# An antibody against a YolD-like protein, change by change

The target is a YolD-like protein from Paenibacillus pini, possibly a single domain of it. The binder is an antibody Fv with heavy and light variable domains.

Target sequence: MQNKDSRVKPIIDEQQWQLVEEALGSSFRERVRVTLIIFDPFEDKQLSGVVTTVNTHLKEIKLSYDDDFSWIKFSDILSAYT

Starting binder: VH: QVQLVQSGAEVKKPGSSVKVSCKASGYTKGFNEMHWVRQAPGQGLEWMGWILINFEDTQYNEKFKGRVTITADKSTSTAYMELSSLRSEDTAVYYCARLIDNSLYWGQGTTVTVSS VL: DIQMTQSPSSLSASVGDRVTITCKASQNIDSYLAWYQQKPGKAPKSLISSASTLQSGVPSRFSGSGSGTDFTLTISSLQPEDFATYFCQQSYSDTYTFGQGTKVEIK

Here is the predicted structure of the unmutated complex.
Amino acid sequence: MQNKDSRVKPIIDEQQWQLVEEALGSSFRERVRVTLIIFDPFEDKQLSGVVTTVNTHLKEIKLSYDDDFSWIKFSDILSAYT
Amino acid sequence: QVQLVQSGAEVKKPGSSVKVSCKASGYTKGFNEMHWVRQAPGQGLEWMGWILINFEDTQYNEKFKGRVTITADKSTSTAYMELSSLRSEDTAVYYCARLIDNSLYWGQGTTVTVSS
Amino acid sequence: DIQMTQSPSSLSASVGDRVTITCKASQNIDSYLAWYQQKPGKAPKSLISSASTLQSGVPSRFSGSGSGTDFTLTISSLQPEDFATYFCQQSYSDTYTFGQGTKVEIK
Repeated sequence: MQNKDSRVKPIIDEQQWQLVEEALGSSFRERVRVTLIIFDPFEDKQLSGVVTTVNTHLKEIKLSYDDDFSWIKFSDILSAYT
Repeated sequence: QVQLVQSGAEVKKPGSSVKVSCKASGYTKGFNEMHWVRQAPGQGLEWMGWILINFEDTQYNEKFKGRVTITADKSTSTAYMELSSLRSEDTAVYYCARLIDNSLYWGQGTTVTVSS
Repeated sequence: DIQMTQSPSSLSASVGDRVTITCKASQNIDSYLAWYQQKPGKAPKSLISSASTLQSGVPSRFSGSGSGTDFTLTISSLQPEDFATYFCQQSYSDTYTFGQGTKVEIK
């Protein structure tokens, strides 16, 4: 359940968007791990994996781990680094 | 305000290749998705393929698969389309177009004429 | 591939007429449909995205509607500058397709 003071998604600037996009691209092209900071209404989440798929229709990326994966909406990503 | 500027017109002989460039200016959020579309004289629009520039991921219309190569140079914000084994029926205006908010925003077009 | 079929292929109309162009998709594309205007010798210009969202700088006489498989572009009062060819386009799948175009001629 959300509390009444849950956070709203921050607006990140153009420079931060470019850094996120570059990190995702590098992970996809080079098959290297990327660490993502992902918005959550209560507390930011951190996930690490390799970007293995991009769904341009849904604006999502597939972040793959050794034996599992997550679909991450691009709009939820606050920062990314390899 | 995204602006796309394409390379100049080309006249080519059958069997040769052409490489058209498309330089983008202005930033847009989201995936850097660039499309290539051609239009033969008096005809409709024919989608050729796209590239996600930051991912170097591509998709091609099966009609052109094997003859078309779409690439990009992220450092210069330039996309390229190369069409090989040209024939007279490849005579067309070739457009690049950037996908923004589910709509394409088009370059000025590059006329490619294939003739003996 | 998703086929996009426009109707009619061409039409003649007078200034002030209400013009309706339809676009039918061979399968459900939700609202992932855009409309473009192309004048002779020029690149296509975006009119409407997401079936009904009017693009910046496009006159309010243009409107779009529909979802699923059946879509409509309407020009409520045709102006002399509206004679052009109009194309619909789906972005639902990874492989984009255009309708064959509708040429609007002023009578």

The site includes a helical stretch from Glu14 to Arg29, strand residues such as Val54, and a loop carrying Thr56 and His57. Binder residues take the prefix H: or L:, and target residues have none. Numbering runs sequentially along each chain rather than following an antibody scheme.

All structures here are computed, and each change's effect is inferred from the predicted interface, not measured. Every mutant is built on the best design so far, called the baseline, and compared with it.

## CDR-H1 and nearby loops

What is the predicted effect of H:Y27Q + L:S91L on complex formation? It is disfavoured, so the baseline stays. H:Tyr27, in CDR-H1, lies against Glu14 and Gln18, whereas glutamine only grazes Glu14. H:Lys29 also loses Trp17, although framework H:Lys74 gains a salt bridge to Glu22. Position L:91, in CDR-L3, scarcely reaches His57 with either side chain. Reduced packing along the helix may be the cost, but the two changes are not separated.

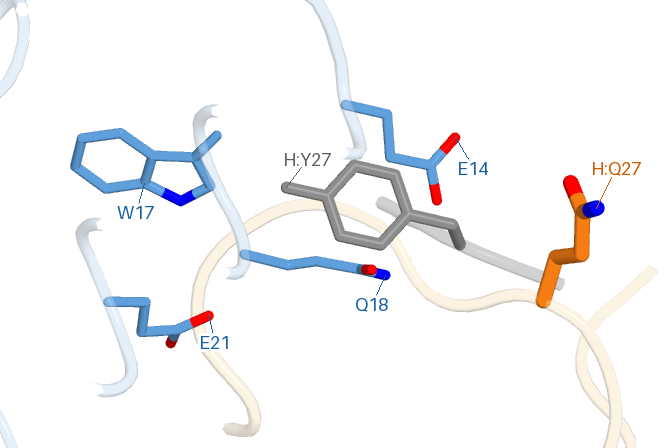
H:Y27Q is shown near Glu14, Trp17, Gln18 and Glu21, with the old side chain gray, the new one orange and target residues blue. Dashes in these pictures mark polar contacts in a single prediction; only those that persist from model to model count as bonds in the text.

Is the H:E33Y + H:L52Y mutant predicted to retain less affinity than the baseline? Yes, far less, and it is dropped. In the baseline, H:Glu33 of CDR-H1 brushes Thr56, and H:Leu52 of CDR-H2 rests on Val54 and Thr56. The mutant cannot be placed reliably on the target. Two bulky rings may crowd the space around Thr56, though no dependable structure confirms this.

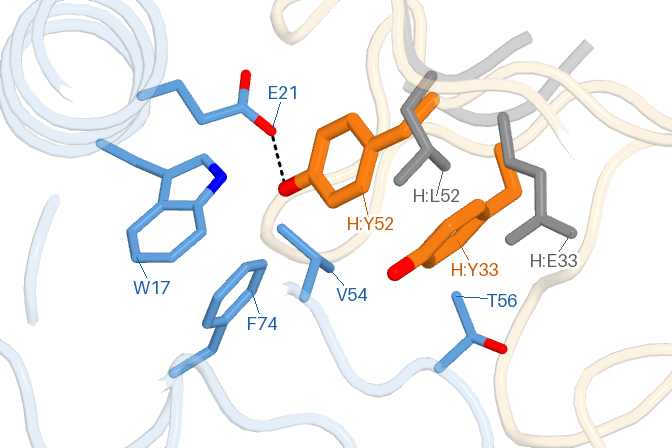
H:L52Y and H:E33Y are shown with Trp17, Glu21, Val54, Thr56 and Phe74.

## CDR-H2 and the helix face

Should H:G30S + H:N54Y be classed as affinity-enhancing, affinity-reducing or neutral? It is predicted to enhance affinity, and both changes enter the baseline. H:Asn54, in CDR-H2, hydrogen-bonds to Glu21. Tyrosine instead lays its ring against Glu21 and Glu22, keeping the backbone hydrogen bond to Arg29.

In CDR-H1, the backbone bond at H:30 moves from Glu21 to Trp17. H:Phe31 gains packing on both of those residues, and H:Asn32 adds a backbone bond to Glu21. Broader coverage of the helix plausibly explains the gain, which belongs to the pair.

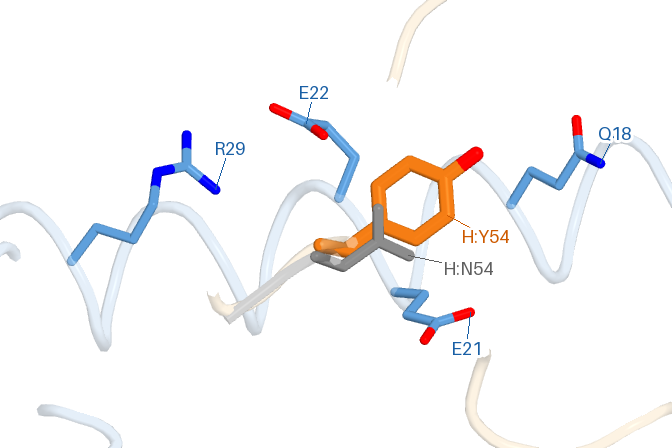
H:N54Y is shown with Gln18, Glu21, Glu22 and Arg29.

Would H:D57L be a gain or a loss for binding? A predicted gain, and it is carried forward. Both side chains at this CDR-H2 position sit against Phe28. Aspartate brings a carboxylate that is costly to shield from water, while leucine offers the ring a hydrocarbon surface. That better match apparently outweighs the lost contacts of H:Phe31 with Trp17 and H:Glu33 with Thr56.

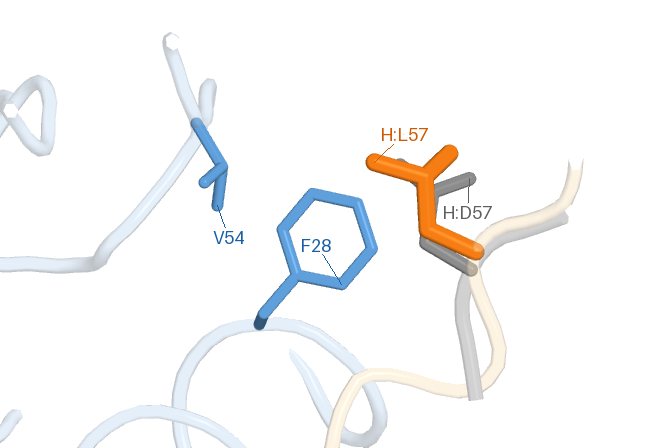
H:D57L is shown beside Phe28 and Val54.

Does H:F55V reduce how well the binder holds the target? Yes, the predicted hold is greatly reduced, so phenylalanine stays. H:Phe55, in CDR-H2, nestles among Leu24, Gly25, Phe28 and Val54. With valine, no trustworthy binding arrangement emerges. Valine is hydrophobic too, but probably too short to fill this nonpolar patch, where the lack of a side chain on Gly25 leaves room for a ring.

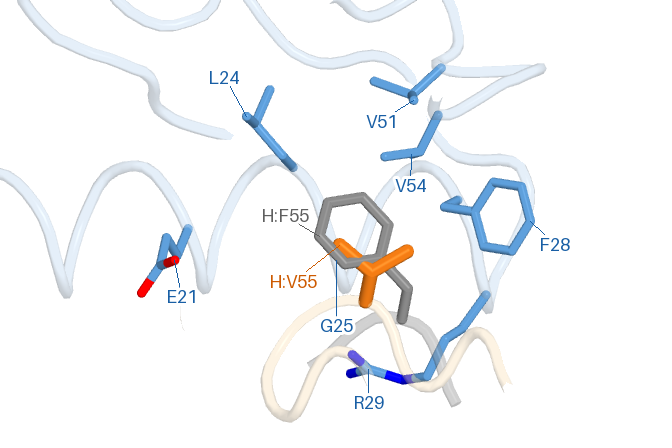
H:F55V is shown with target residues including Leu24, Gly25, Phe28 and Val54.

## Loop contacts around Thr56 and Trp17

How would you characterise the binding outcome of H:L52V + L:D94Y? Predicted binding is severely impaired, and neither change is kept. H:Leu52 covers Val54 and Thr56, but the shorter valine loses Val54 and hardly meets Thr56. In CDR-L3, L:Asp94 only skims Thr56, while tyrosine packs against Asn55 and hydrogen-bonds to it. One reading is that this new contact cannot make up for a gap beside the hydrophobic patch.

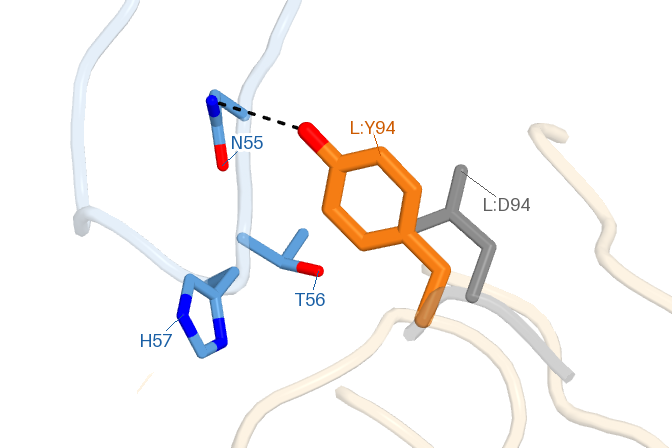
L:D94Y is shown with Asn55, Thr56 and His57.

What does H:T28V + H:N32E do to predicted complex formation? It strongly disfavours it, leaving the baseline in place. These CDR-H1 residues make backbone hydrogen bonds, H:Thr28 to Trp17 and H:Asn32 to Glu21. Afterwards, valine just brushes Glu21 and glutamate has no stable contact.

The loop finds other bonds to Glu21, through H:Tyr27 and H:Ser30, and H:Tyr27 reaches Trp17. However, H:Phe31 leaves Val54 and H:Tyr54 leaves Glu22. Repulsion between the new glutamate and Glu21 could drive this rearrangement, although the valine may contribute.

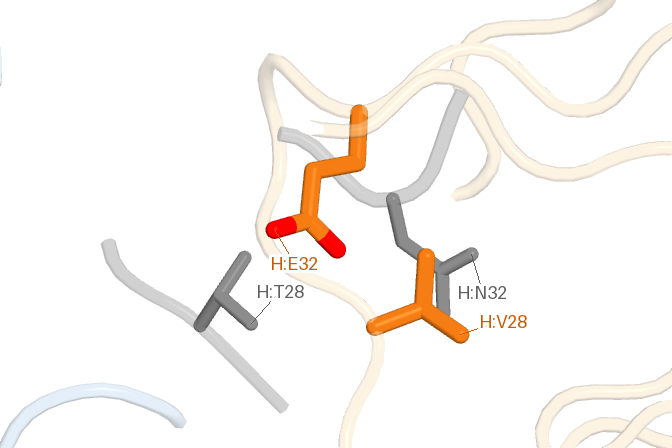
H:N32E and H:T28V are shown with the old binder laid onto the new pose, and no target residue is close enough to be drawn.

## CDR-H2 beside Glu22 and Phe28

Is the H:Y54K mutant expected to retain less affinity than the baseline? Yes, much less, so tyrosine remains. Lysine looks well suited to an acidic surface. It still packs on Glu21, keeps the backbone bond to Arg29, and trades packing on Glu22 for a salt bridge. Elsewhere, H:Lys29 bonds to the Ile12 backbone and H:Glu33 regains Thr56. The contacts alone do not explain the loss, but an exposed salt bridge may be worth less than a broad, rigid ring.

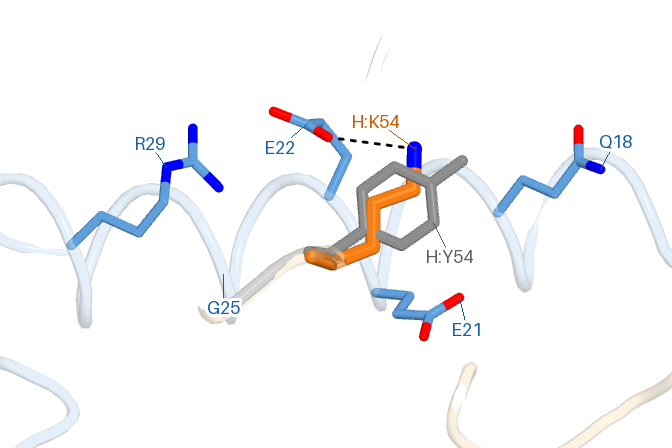
H:Y54K is shown with Gln18, Glu21, Glu22, Gly25 and Arg29.

Is H:Y54G affinity-enhancing, affinity-reducing or neutral? It is strongly affinity-reducing in the prediction and is set aside. Glycine preserves the backbone bond to Arg29 but gives up all packing on Glu21 and Glu22, and it may also loosen the loop. The backbone bond alone appears insufficient.

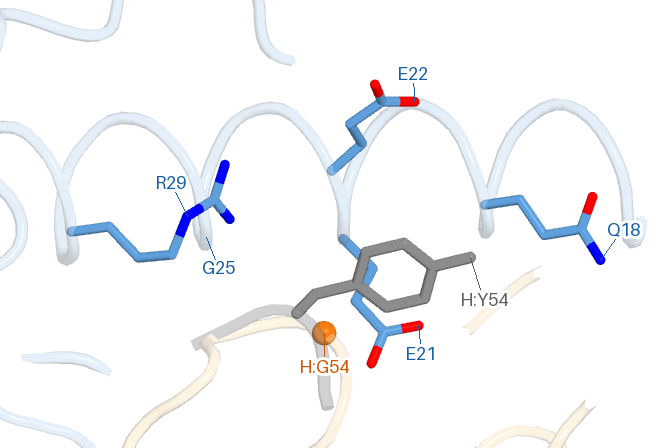
H:Y54G is shown with Gln18, Glu21, Glu22, Gly25 and Arg29.

Would H:L57K count as a gain or a loss? Neither, since predicted binding is about the same, and the baseline keeps leucine. Lysine lies against Phe28 as leucine does, presumably using its hydrocarbon stem while its charged tip stays in water. The position therefore seems to accept a charge on a long chain more readily than the short, acidic aspartate.

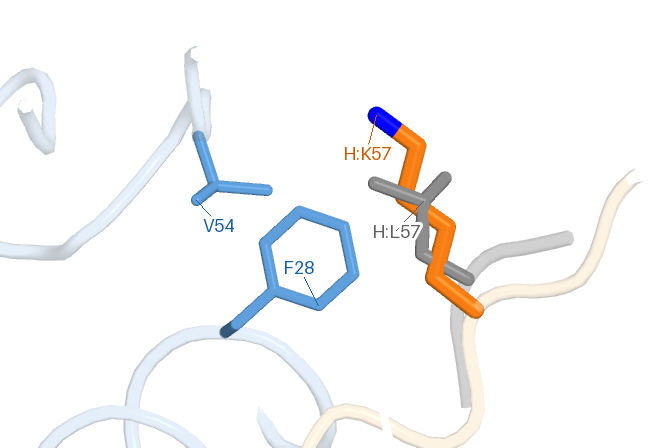
H:L57K is shown beside Phe28 and Val54.

Does H:Y54E weaken the binder's hold? Yes, the modelled hold is weaker, and the change is not adopted. Glutamate keeps tyrosine's packing partners and the Arg29 backbone bond, but puts a negative charge near Glu22. H:Phe31 shifts from Val54 toward Trp17 and Leu24, and H:Tyr27 loses Gln18. The loss is smaller than with lysine, so charge cannot be the whole explanation. The missing ring is what these mutants share.

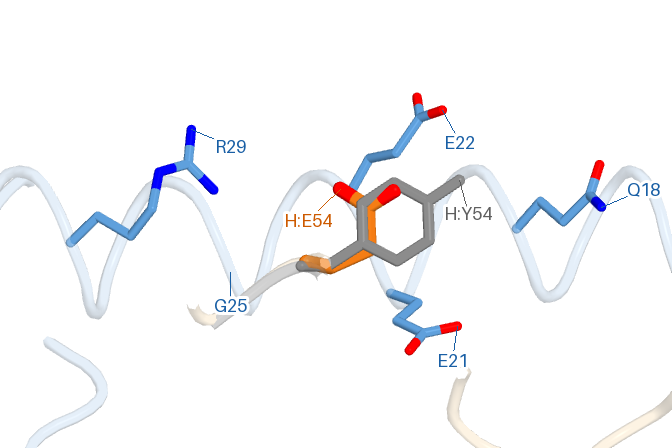
H:Y54E is shown with Gln18, Glu21, Glu22, Gly25 and Arg29.

How is binding best described for H:L52I + H:F55W? It is predicted to be heavily impaired, and the baseline stands. Tryptophan keeps all of H:Phe55's partners and reaches Val51 and Ile61 as well, while H:Asn102 gains a hydrogen bond to Lys59. Isoleucine, however, makes only glancing contact with Val54 and Thr56, where leucine packs. Its branch near the backbone may fit poorly, or the larger ring may displace it. Either way, touching more residues does not guarantee a better fit.

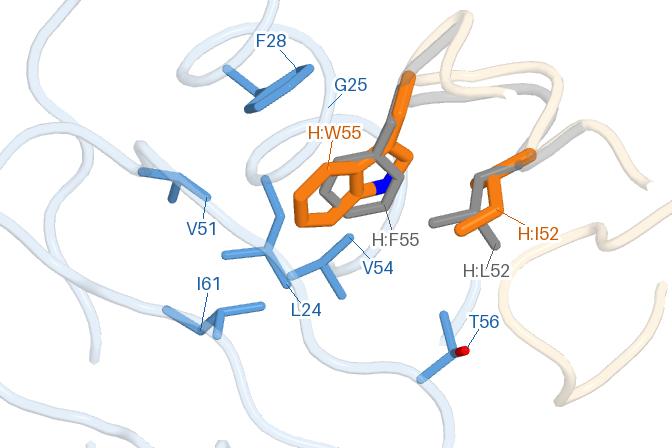
H:F55W and H:L52I are shown with target residues including Leu24, Phe28, Val51, Val54, Thr56 and Ile61.

What is the expected effect of H:Y54L + H:D101N on complex formation? It is strongly disfavoured, and both changes are discarded. Leucine keeps the packing on Glu21 and Glu22 and the backbone bond to Arg29. Position H:101, in CDR-H3, has no lasting target contact before or after. The contacts leave this result unexplained. It fits a preference for a ring at H:54, but an indirect effect of H:D101N remains possible.

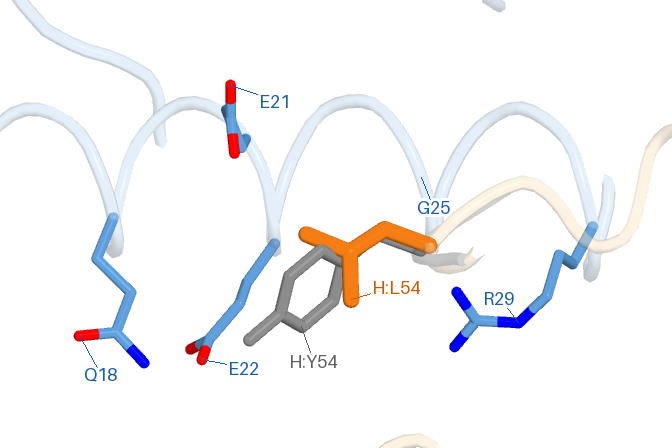
H:Y54L is shown with Gln18, Glu21, Glu22, Gly25 and Arg29.

## The rim of the site and CDR-H2

Is the H:Y27K + L:Y32D mutant predicted to retain less affinity than the baseline? No, it holds more and becomes the baseline. H:Lys27 keeps tyrosine's contact with Glu14 but not Gln18. In CDR-L1, aspartate only grazes His57, against which L:Tyr32 packs. Meanwhile H:Lys29 settles against Asp13 and Glu14, and H:Phe31 gains Trp17 while losing Val54. Lysines plausibly suit this acidic edge, which could explain the contrast with the H:Gln27 mutant. Neither change is tested alone, however.

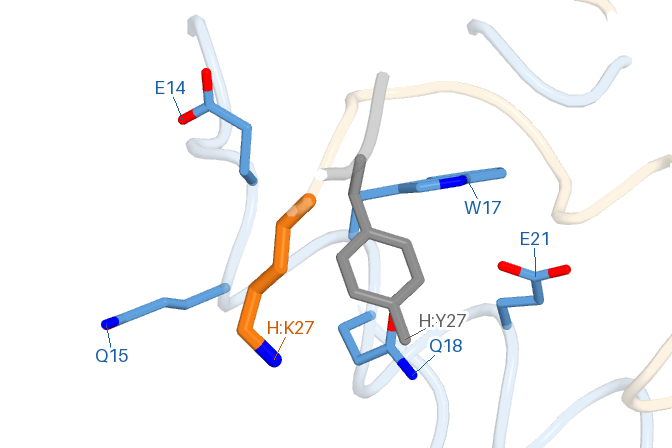
H:Y27K is shown with Glu14, Gln15, Trp17, Gln18 and Glu21.

Does H:Y54L + H:L57I belong with the affinity-enhancing, affinity-reducing or neutral mutants? It is predicted to reduce affinity sharply and is not kept. In this baseline, H:Tyr54 adds a hydrogen bond to Gln18 to its other contacts, and H:Leu57 rests on both Phe28 and Val54. The mutant yields no convincing complex. Leucine can supply neither tyrosine's ring nor its hydroxyl, though isoleucine at H:57 may share responsibility.

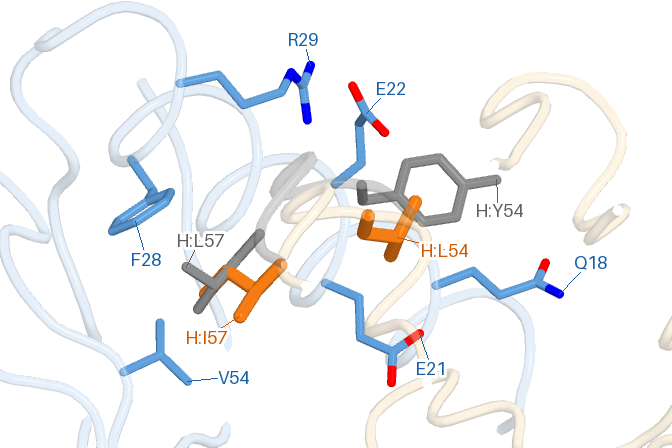
H:Y54L and H:L57I are shown with Gln18, Glu21, Glu22, Phe28, Arg29 and Val54.

## What the target asks of a binder

The best design carries H:Y27K + H:G30S + H:N54Y + H:D57L + L:Y32D. It is predicted to bind far better than the starting antibody, with a confidently modelled interface.

Best design: VH: QVQLVQSGAEVKKPGSSVKVSCKASGKTKSFNEMHWVRQAPGQGLEWMGWILIYFELTQYNEKFKGRVTITADKSTSTAYMELSSLRSEDTAVYYCARLIDNSLYWGQGTTVTVSS VL: DIQMTQSPSSLSASVGDRVTITCKASQNIDSDLAWYQQKPGKAPKSLISSASTLQSGVPSRFSGSGSGTDFTLTISSLQPEDFATYFCQQSYSDTYTFGQGTKVEIK

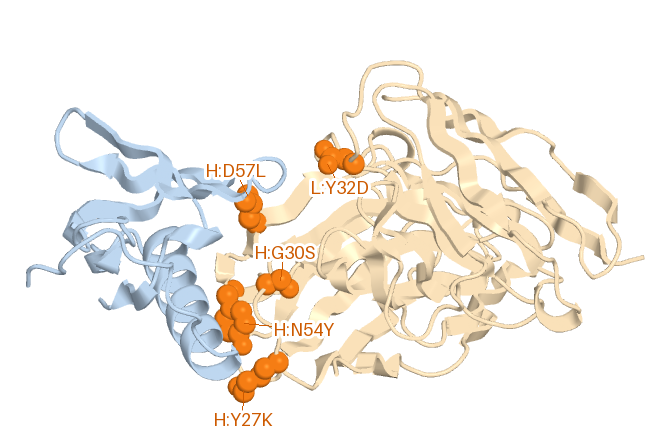
The whole final complex is shown with the target pale blue, the binder pale orange and the side chains that differ from the start as orange spheres.

The predictions favour an interface carried by CDR-H1 and CDR-H2, with a small light-chain contribution from L:Tyr92 at His57. In CDR-H2, they favour phenylalanine at H:55 for the patch around Leu24 and Phe28, leucine at H:52 for Val54 and Thr56, and tyrosine at H:54 across Glu21 and Glu22. Position H:57 prefers a hydrocarbon stretch against Phe28, from either leucine or lysine.

In CDR-H1, the favoured arrangement has H:Phe31 against Trp17, Glu21, Leu24 and Phe74, hydrogen bonds from H:Ser30 to Trp17 and H:Asn32 to Glu21, and lysines at H:27 and H:29 along the acidic edge.

The predictions argue against shrinking H:55, returning aspartate to H:57, or giving up the H:54 ring, even for a salt bridge. On the weaker evidence of paired changes, they also discourage reshaping H:Leu52 or placing an acid at H:32.